The target, the KH-like domain of the GTPase Der from Heliobacterium modesticaldum: RRISTSVLNELLADIQRVTPAPTDRGRRLKILFVTQTAVKPPTFVFFVNDEDLFHFSYRRHVENRFRETFGFEGVPMRFFIRERE
The starting binder, a nanobody: QVQLQESGGGLVEAGGSLRLSCLGSGLTSSILEYGWFRQAPGKEREFVASILRRSGITNYADSVKGRFTISRDNAKNTVYLQMSSLKPEDTAVYYCAGRLRRGLIVWGQGTQVTVSS

In silico complex, binder last:
Amino acid sequence: RRISTSVLNELLADIQRVTPAPTDRGRRLKILFVTQTAVKPPTFVFFVNDEDLFHFSYRRHVENRFRETFGFEGVPMRFFIRERE
Amino acid sequence: QVQLQESGGGLVEAGGSLRLSCLGSGLTSSILEYGWFRQAPGKEREFVASILRRSGITNYADSVKGRFTISRDNAKNTVYLQMSSLKPEDTAVYYCAGRLRRGLIVWGQGTQVTVSS
Repeated sequence: RRISTSVLNELLADIQRVTPAPTDRGRRLKILFVTQTAVKPPTFVFFVNDEDLFHFSYRRHVENRFRETFGFEGVPMRFFIRERE
Repeated sequence: QVQLQESGGGLVEAGGSLRLSCLGSGLTSSILEYGWFRQAPGKEREFVASILRRSGITNYADSVKGRFTISRDNAKNTVYLQMSSLKPEDTAVYYCAGRLRRGLIVWGQGTQVTVSS
């Protein structure tokens, strides 16, 4: 199943607005953009300011929101991270 | 390249304690963050605790706060999970994980923890 890029990025913006990432030594993760690159399994690439900041705890939060919102419970999803500066 | 191996699982009574270890080998300097996850039968794998390799900053799932402590010894390439006040609900296979660059994750094979009532 493919989710449109605009829908993905609307959810991404809402996630970060409602639950901002924790700061790490004065820096905060910003997830700038997401796109889906495959459907079997659903595969997403997140573009971020600093991938060192994408800690397991916040990554889990983002993954759970994606599963809930798009009906991917029990579905293996792949998440890839790229830095953008 | 990077490999993780858990140990220390077993059977323990409710209210008891158990310490899990995770030995890293290979290119362990590439690990940004260590984590412990667990999976009970019929459930999805869930986050338990994590620690940043360099800074040592920790995070815990709400269900284990105050009962579990993650720590690491970089000289020994080992991560620990000290579990206390164990409950039957903590019964699961526990996995050690390492977060690498580009979103890649290395997993151990898992160790069984069984908490009897």

Numbering runs sequentially along each chain as shown, so the nanobody numbers follow no antibody scheme. The structures and the changes in binding alike come from a structure prediction model's own view of each interface; they are computed, not measured, and whether any of these designs really binds is unknown.

The site on the target combines several kinds of surface. Its center is Phe56, an exposed aromatic ring, with His55 and Ser57 on either side. Glu51 and Asp52 make one edge acidic, while Arg59 and Arg60 make another basic. The strand residues Phe79 to Arg82 lie alongside, and the loop residues Asp24 and Arg25 sit at the periphery.

In the starting model, the binder's Glu33, in CDR1, packs on the target's His55 and Phe56, and its side chain hydrogen-bonds to the backbone of Phe56. From CDR3, the side chain of Arg99 hydrogen-bonds to the backbone of Glu51, Asp52 and Phe54, and Arg101 forms a salt bridge with Glu51. The backbones of Arg102 and Gly103 add hydrogen bonds of their own, Leu104 packs on Phe80, and Ile105 packs on Phe56 and Arg59. Framework residues Phe37 and Phe47 also pack on Phe56. This design is the first baseline.

The first candidate carries Ile57→Thr in CDR2. Ile57 sits at the edge of the interface, where it only grazes the target's Asp24. Against the target, the Ile57→Thr variant is predicted to perform better than the baseline. Thr57 still makes only slight contact with Asp24. Elsewhere, the backbone of the binder's Arg45 gains a hydrogen bond to Arg60, while the Glu44 salt bridge with Arg67 disappears, as does the packing of Phe47 on Arg60 and of Asn59 on Ser57. The contacts pull both ways; a small polar side chain may simply suit this edge beside an acidic residue better than a greasy one. Thr57 joins the baseline.

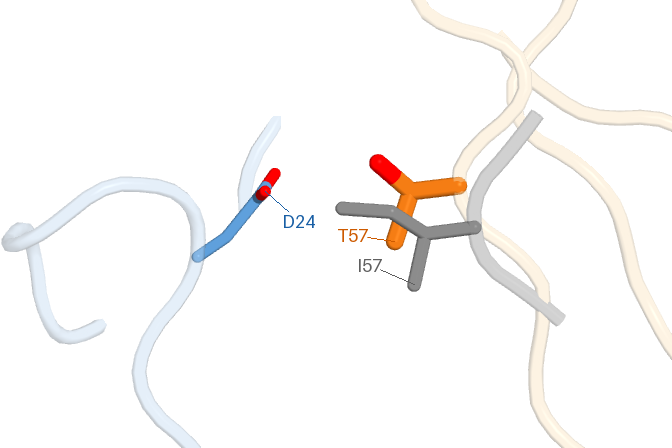
Close-up of Ile57→Thr near the target's Asp24, with the old side chain in gray, the new one in orange and the target residue in blue. Here and below, any dashes link polar atoms that lie close in one sampled model; the text goes by what most predictions agree on, which may be fewer bonds.

The next candidate is Leu32→Glu in CDR1. In the baseline, Leu32 makes light contact with the target's Asp52. Against the target, the Leu32→Glu form is predicted to perform far worse than the baseline. The model no longer places Glu32 with any confidence. The likely reason is charge: the replacement brings a negative side chain to an acidic patch. The baseline keeps Leu32.

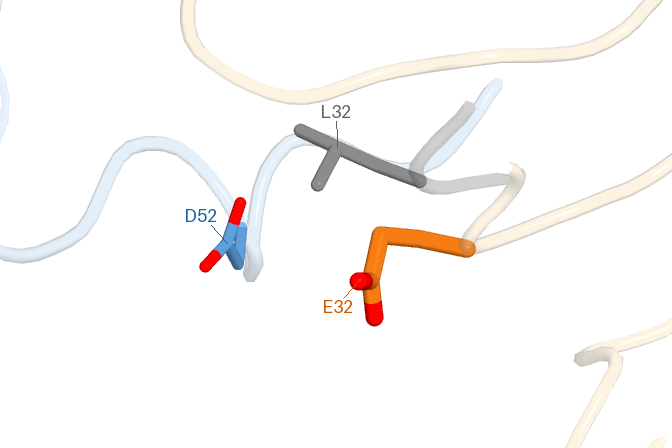
Close-up of Leu32→Glu, with the target's Asp52 drawn.

Another candidate combines Leu32→Lys + Leu104→Gln + Ile105→Thr. Leu32 is the residue just described; in CDR3, Leu104 packs on the target's Phe80 and Ile105 on Phe56 and Arg59. Binding verdict, with all three replacements in the binder: predicted to hold about steady. Lys32 packs on Asp52 and forms a salt bridge with it, as opposite charges should allow. In exchange, Gln104 has no lasting contact with the target, and Thr105 keeps Phe56 but loses Arg59. Arg99 also gives up its hydrogen bond to the backbone of Phe54. The gain at position 32 may be offsetting losses in CDR3, but the three changes cannot be separated. The baseline is unchanged.

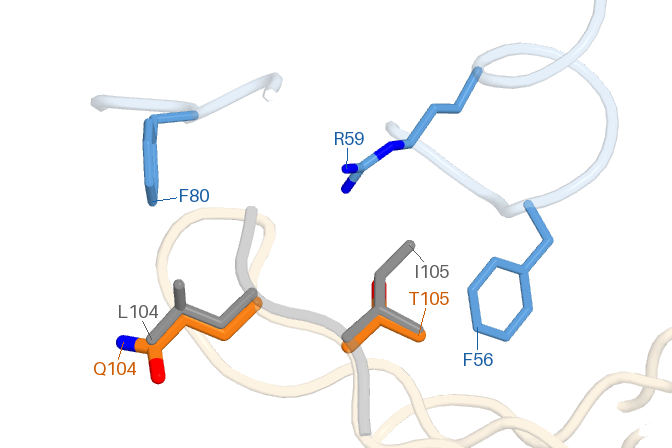
Close-up of Ile105→Thr and Leu104→Gln, with the target's Phe56, Arg59 and Phe80 drawn.

Next comes Leu52→Pro, in CDR2, where Leu52 packs on the target's His55. In the Leu52→Pro variant, the interaction with the target is predicted to be strengthened. This is not what the contacts alone suggest: Pro52 has no steady contact with the target, and Asn59 loses a hydrogen bond to Ser57. Proline is more rigid than leucine, so a stiffer loop is one possible explanation, but the model does not show that directly. Pro52 joins Thr57 in the baseline.

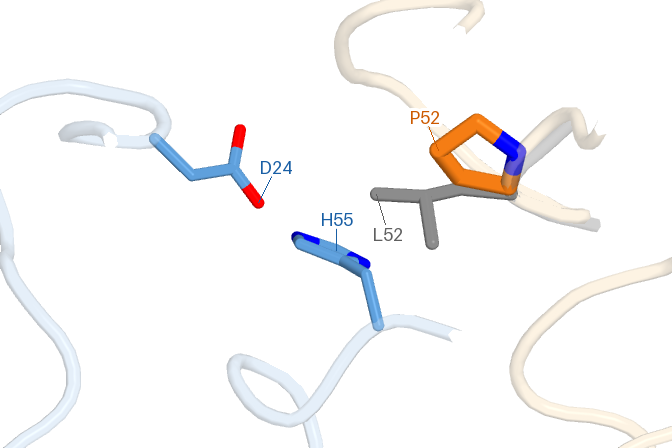
Close-up of Leu52→Pro, with the target's Asp24 and His55 drawn.

The candidate Ser30→Arg changes a CDR1 residue that has no steady contact with the target. Against the target, the Ser30→Arg variant is predicted to perform on a par with the baseline. Arg30 finds no steady contact either, so its added charge and length seem to have nothing to engage. Ser30 stays.

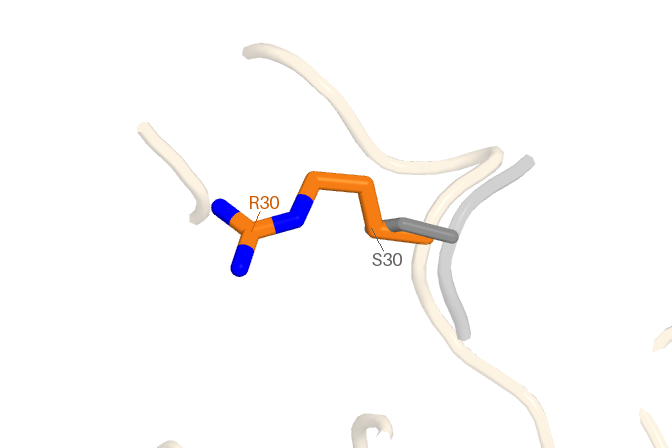
Close-up of Ser30→Arg, where no target residue is close enough to be drawn.

Three replacements arrive together in Leu32→Ile + Arg101→Lys + Ile105→Val. In the baseline, Leu32 lightly touches Glu51 and Asp52, Arg101 packs on Glu51 and forms a salt bridge with it, and Ile105 packs on Phe56 and Arg59. Against the target, this triple form is predicted to perform about as well as the baseline. Ile32 packs on Asp52, Lys101 still packs on Glu51 but without the salt bridge, and Val105 keeps Phe56 while losing Arg59. Thr57 gains a hydrogen bond to Asp24, and Phe47 packs on Arg60. Each new side chain resembles the old one in character, which probably explains the small net effect. The baseline stands.

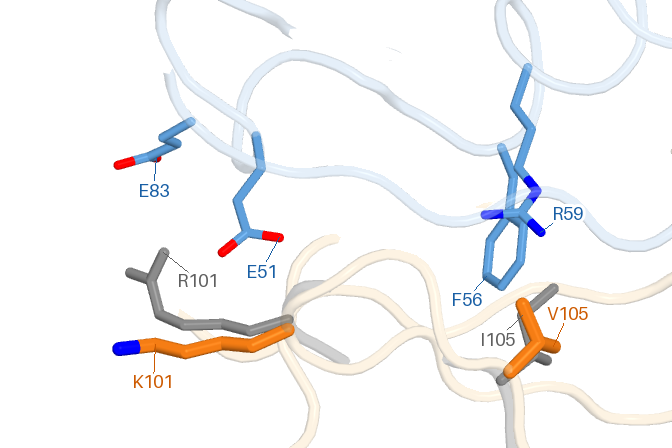
Close-up of Ile105→Val and Arg101→Lys, with the target's Glu51, Phe56, Arg59 and Glu83 drawn.

The candidate Thr28→Val is another CDR1 change, at a residue with no steady target contact. Binding verdict, Thr28→Val in the binder: predicted steady. Val28 makes no steady contact either, so exchanging a polar side chain for a nonpolar one of similar size appears to matter little here. Thr28 is retained.

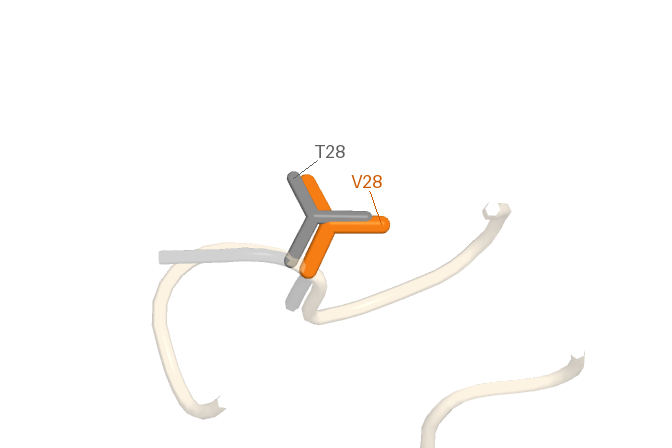
Close-up of Thr28→Val, where no target residue is close enough to be drawn.

With Glu33→Ala, the change falls at the middle of the site, on the CDR1 residue that packs on His55 and Phe56 and whose side chain hydrogen-bonds to the backbone of Phe56. In the Glu33→Ala variant, the interaction with the target is predicted to be greatly weakened. Ala33 retains only a faint contact with Phe56, and Arg99 loses its hydrogen bond to the backbone of Phe54. Arg101 gains a salt bridge with Asp52, evidently not enough to compensate. Alanine is too short and nonpolar to replace glutamate's hydrogen bond, which is the likely cause. Glu33 remains in the baseline.

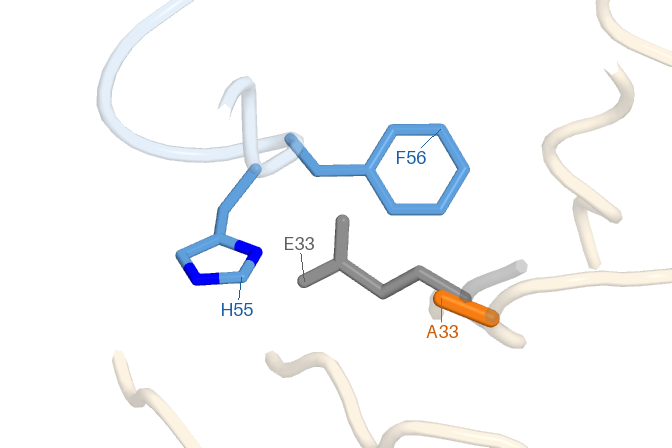
Close-up of Glu33→Ala, with the target's His55 and Phe56 drawn.

The candidate Ser55→Glu lies in CDR2, where Ser55 lightly touches the target's Arg25. Against the target, the Ser55→Glu variant is predicted to perform about on a par with the baseline. Glu55 does pack on Arg25 and form a salt bridge with it, as their opposite charges would suggest. Such a contact at the periphery may add little to the whole. Ser55 is kept.

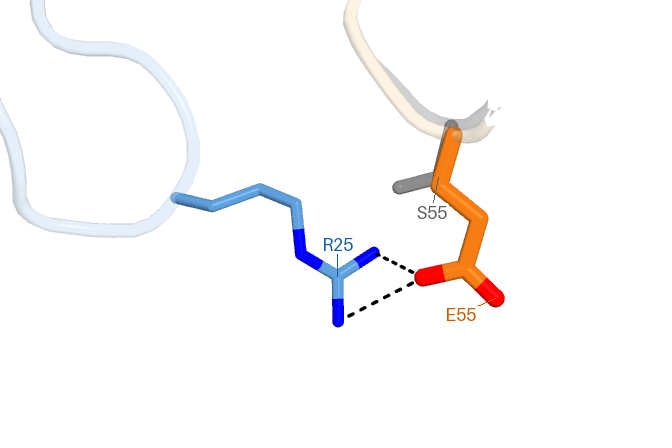
Close-up of Ser55→Glu, with the target's Arg25 drawn.

Ser55→Asn + Gly56→Ser + Gly103→Phe spans two loops. Ser55 and Gly56 in CDR2 only graze Arg25 and Asp24, respectively, while in CDR3 the backbone of Gly103 hydrogen-bonds to the target's Arg59. Against the target, this triple form is predicted to perform far worse than the baseline. None of the three new residues is placed confidently. Phenylalanine's bulk at position 103, where glycine has no side chain, is a plausible cause, although the combination cannot prove it. The baseline does not change.

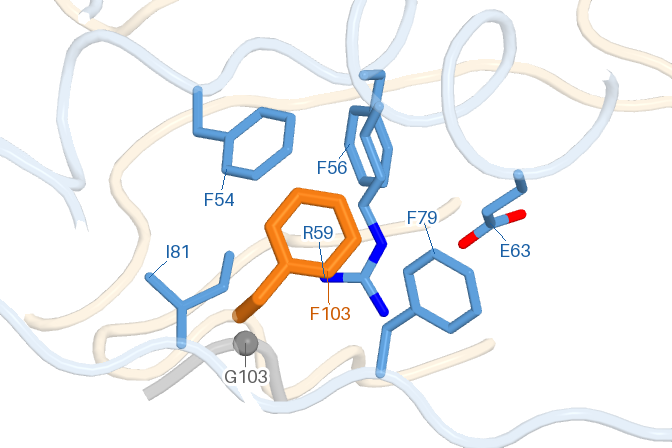
Close-up of Gly103→Phe, with the variant laid onto the earlier design's pose and the target's Phe54, Phe56, Arg59, Glu63, Phe79 and Ile81 drawn.

Glu33→Ser + Arg99→Ile + Gly103→Met changes three interface positions at once. Glu33 and Gly103 have the roles already described. The side chain of Arg99 hydrogen-bonds to the backbone of Glu51, Asp52 and Phe54 and to His55, and it packs on Phe54 and Phe56. Binding verdict, with these three replacements in the binder: predicted to be much worse. The model gives no reliable placement for any of them. Isoleucine's side chain cannot form the hydrogen bonds that arginine's does, a likely contributor, but the shares of the three changes remain unknown. All three original residues stay.

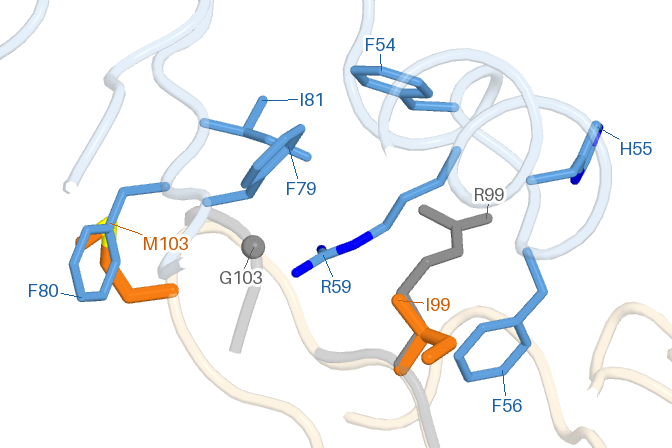
Close-up of Arg99→Ile and Gly103→Met, with the variant laid onto the earlier design's pose and the target's Phe54, His55, Phe56, Arg59, Phe79, Phe80 and Ile81 drawn.

Arg99→Asn tests position 99 alone, against the same set of baseline contacts. In the Arg99→Asn variant, the interaction with the target is predicted to be weakened. Asn99 still hydrogen-bonds to the backbone of Phe54 and packs on Phe56, but the bonds to Glu51, Asp52 and His55 are gone, along with the packing on Phe54. Glu33 gains a hydrogen bond to His55, and Arg101 a salt bridge with Asp52. Asparagine is polar but shorter and uncharged, so it probably cannot cover everything arginine reaches. Arg99 stays.

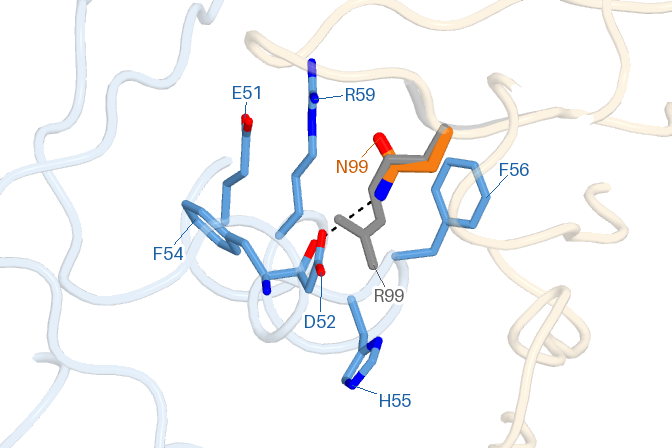
Close-up of Arg99→Asn, with the target's Glu51, Asp52, Phe54, His55, Phe56 and Arg59 drawn.

Arg101→Lys now appears by itself, at the CDR3 residue that packs on Glu51 and pairs with it in a salt bridge. Against the target, the Arg101→Lys variant is predicted to perform about on a par with the baseline. Lys101 still packs on Glu51, though the salt bridge is no longer seen. Keeping a positive charge near an acidic residue may be enough. The baseline retains Arg101.

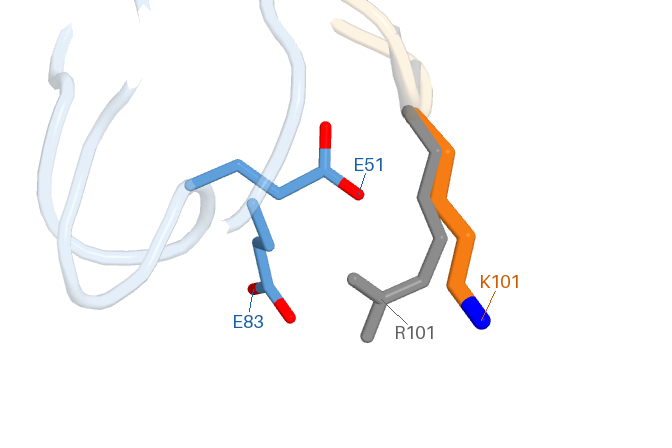
Close-up of Arg101→Lys, with the target's Glu51 and Glu83 drawn.

The candidate Glu33→Gln + Arg102→Lys + Ile105→Lys returns to three contact residues. Glu33 and Ile105 make the contacts given above; the backbone of Arg102 hydrogen-bonds to Glu51 and to the backbone of Ile81, while its side chain lies near the like-charged Arg82. Against the target, this triple form is predicted to perform far worse than the baseline. No new residue is confidently placed. Lys105 puts a positive charge where a nonpolar residue had packed beside Arg59, which may contribute, but the effects cannot be divided. The baseline stands.

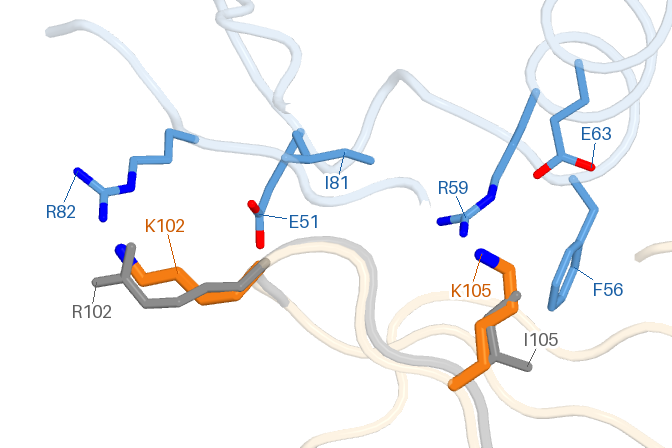
Close-up of Arg102→Lys and Ile105→Lys, with the variant laid onto the earlier design's pose and the target's Glu51, Phe56, Arg59, Glu63, Ile81 and Arg82 drawn.

Thr58→Lys + Gly98→Tyr + Leu104→Tyr joins one CDR2 change to two in CDR3. Thr58 has no steady target contact, Gly98 just touches Phe56, and Leu104 packs on Phe80. Binding verdict, with these replacements in the binder: predicted to improve. Lys58 and Tyr98 contact the target no more than their predecessors, and Tyr104 still packs on Phe80. Around them, Leu32 now packs on Glu51, Pro52 on His55, and the backbone of Arg54 hydrogen-bonds to Arg25. Tyrosine's aromatic ring suits a phenylalanine neighbor, but the gain belongs to the set. All three replacements enter the baseline.

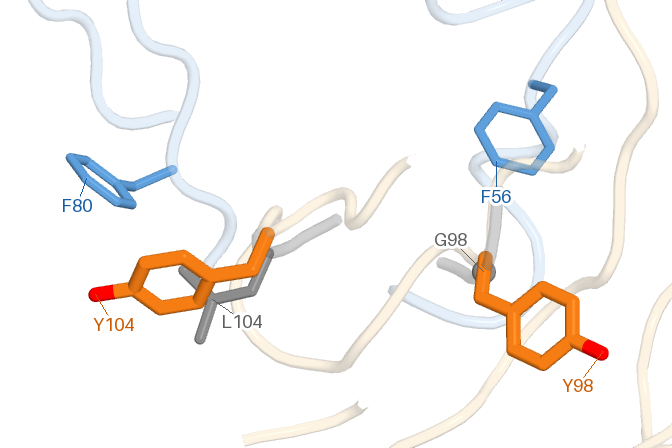
Close-up of Leu104→Tyr and Gly98→Tyr, with the target's Phe56 and Phe80 drawn.

Arg54→Phe + Asn59→Arg + Tyr98→Met acts on this updated baseline. The backbone of Arg54 hydrogen-bonds to Arg25, Asn59 lightly touches His55 and Ser57, and Tyr98 lightly touches Phe56. In this triple variant, the interaction with the target is predicted to be weakened. Arg59 of the binder actually gains contacts, packing on His55 and hydrogen-bonding to it and to the backbone of Thr23. Phe54 of the binder, however, only brushes Arg25, Met98 adds nothing new, and Arg99 no longer packs on the target's Phe54. The contacts do not settle which change is responsible. The baseline is kept.

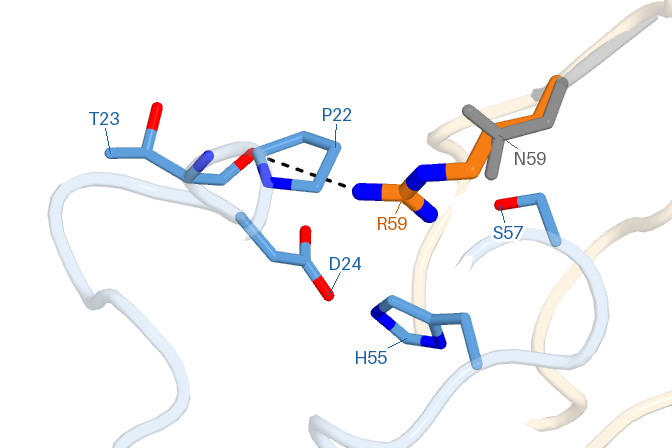
Close-up of Asn59→Arg, with the target's Pro22, Thr23, Asp24, His55 and Ser57 drawn.

The best design overall therefore carries Leu52→Pro, Ile57→Thr, Thr58→Lys, Gly98→Tyr and Leu104→Tyr, and is predicted to bind far better than the starting nanobody: QVQLQESGGGLVEAGGSLRLSCLGSGLTSSILEYGWFRQAPGKEREFVASIPRRSGTKNYADSVKGRFTISRDNAKNTVYLQMSSLKPEDTAVYYCAYRLRRGYIVWGQGTQVTVSS

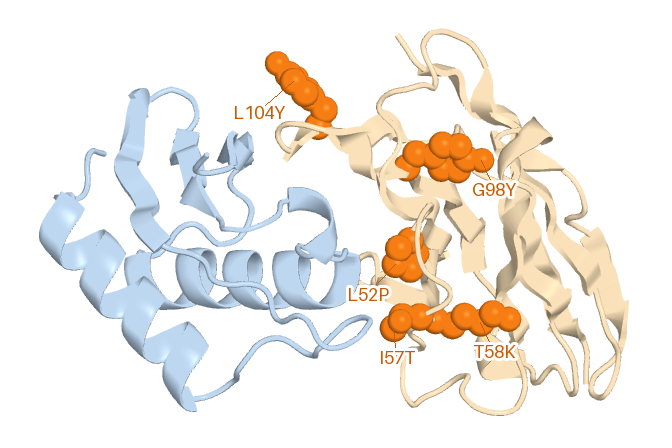
The whole final complex, with the target in pale blue, the binder in pale orange and the side chains that differ from the start shown as orange spheres.

For this target, the predictions favor a binder built around Phe56 and the acidic edge beside it. Position 33 wants glutamate: alanine alone is costly, and serine and glutamine both occur in combinations that fare badly. Position 99 wants arginine, whose long, charged side chain serves several target residues at once; asparagine does only part of that work. Position 101 accepts arginine or lysine, so positive charge seems to matter more there than the exact side chain. Position 32 tolerates leucine and, within combinations, isoleucine or lysine, but glutamate is best avoided next to Glu51 and Asp52.

In the rest of CDR3, the advice is less certain. Glycine is the prudent choice at 103, since both combinations with a larger residue there do poorly. Arginine is likewise the safer choice at 102, where lysine appears only in a failing combination. Position 105 appears to favor a modest, uncharged side chain against Phe56, and tyrosine at 104 is a reasonable partner for Phe80, though its benefit is not isolated. In CDR2, proline at 52 and threonine at 57 are each favored on their own evidence, even though their direct contacts do not fully explain why. Finally, new contacts at the periphery, such as a salt bridge to Arg25, are no guarantee of a better prediction; preserving the central ones appears to matter more.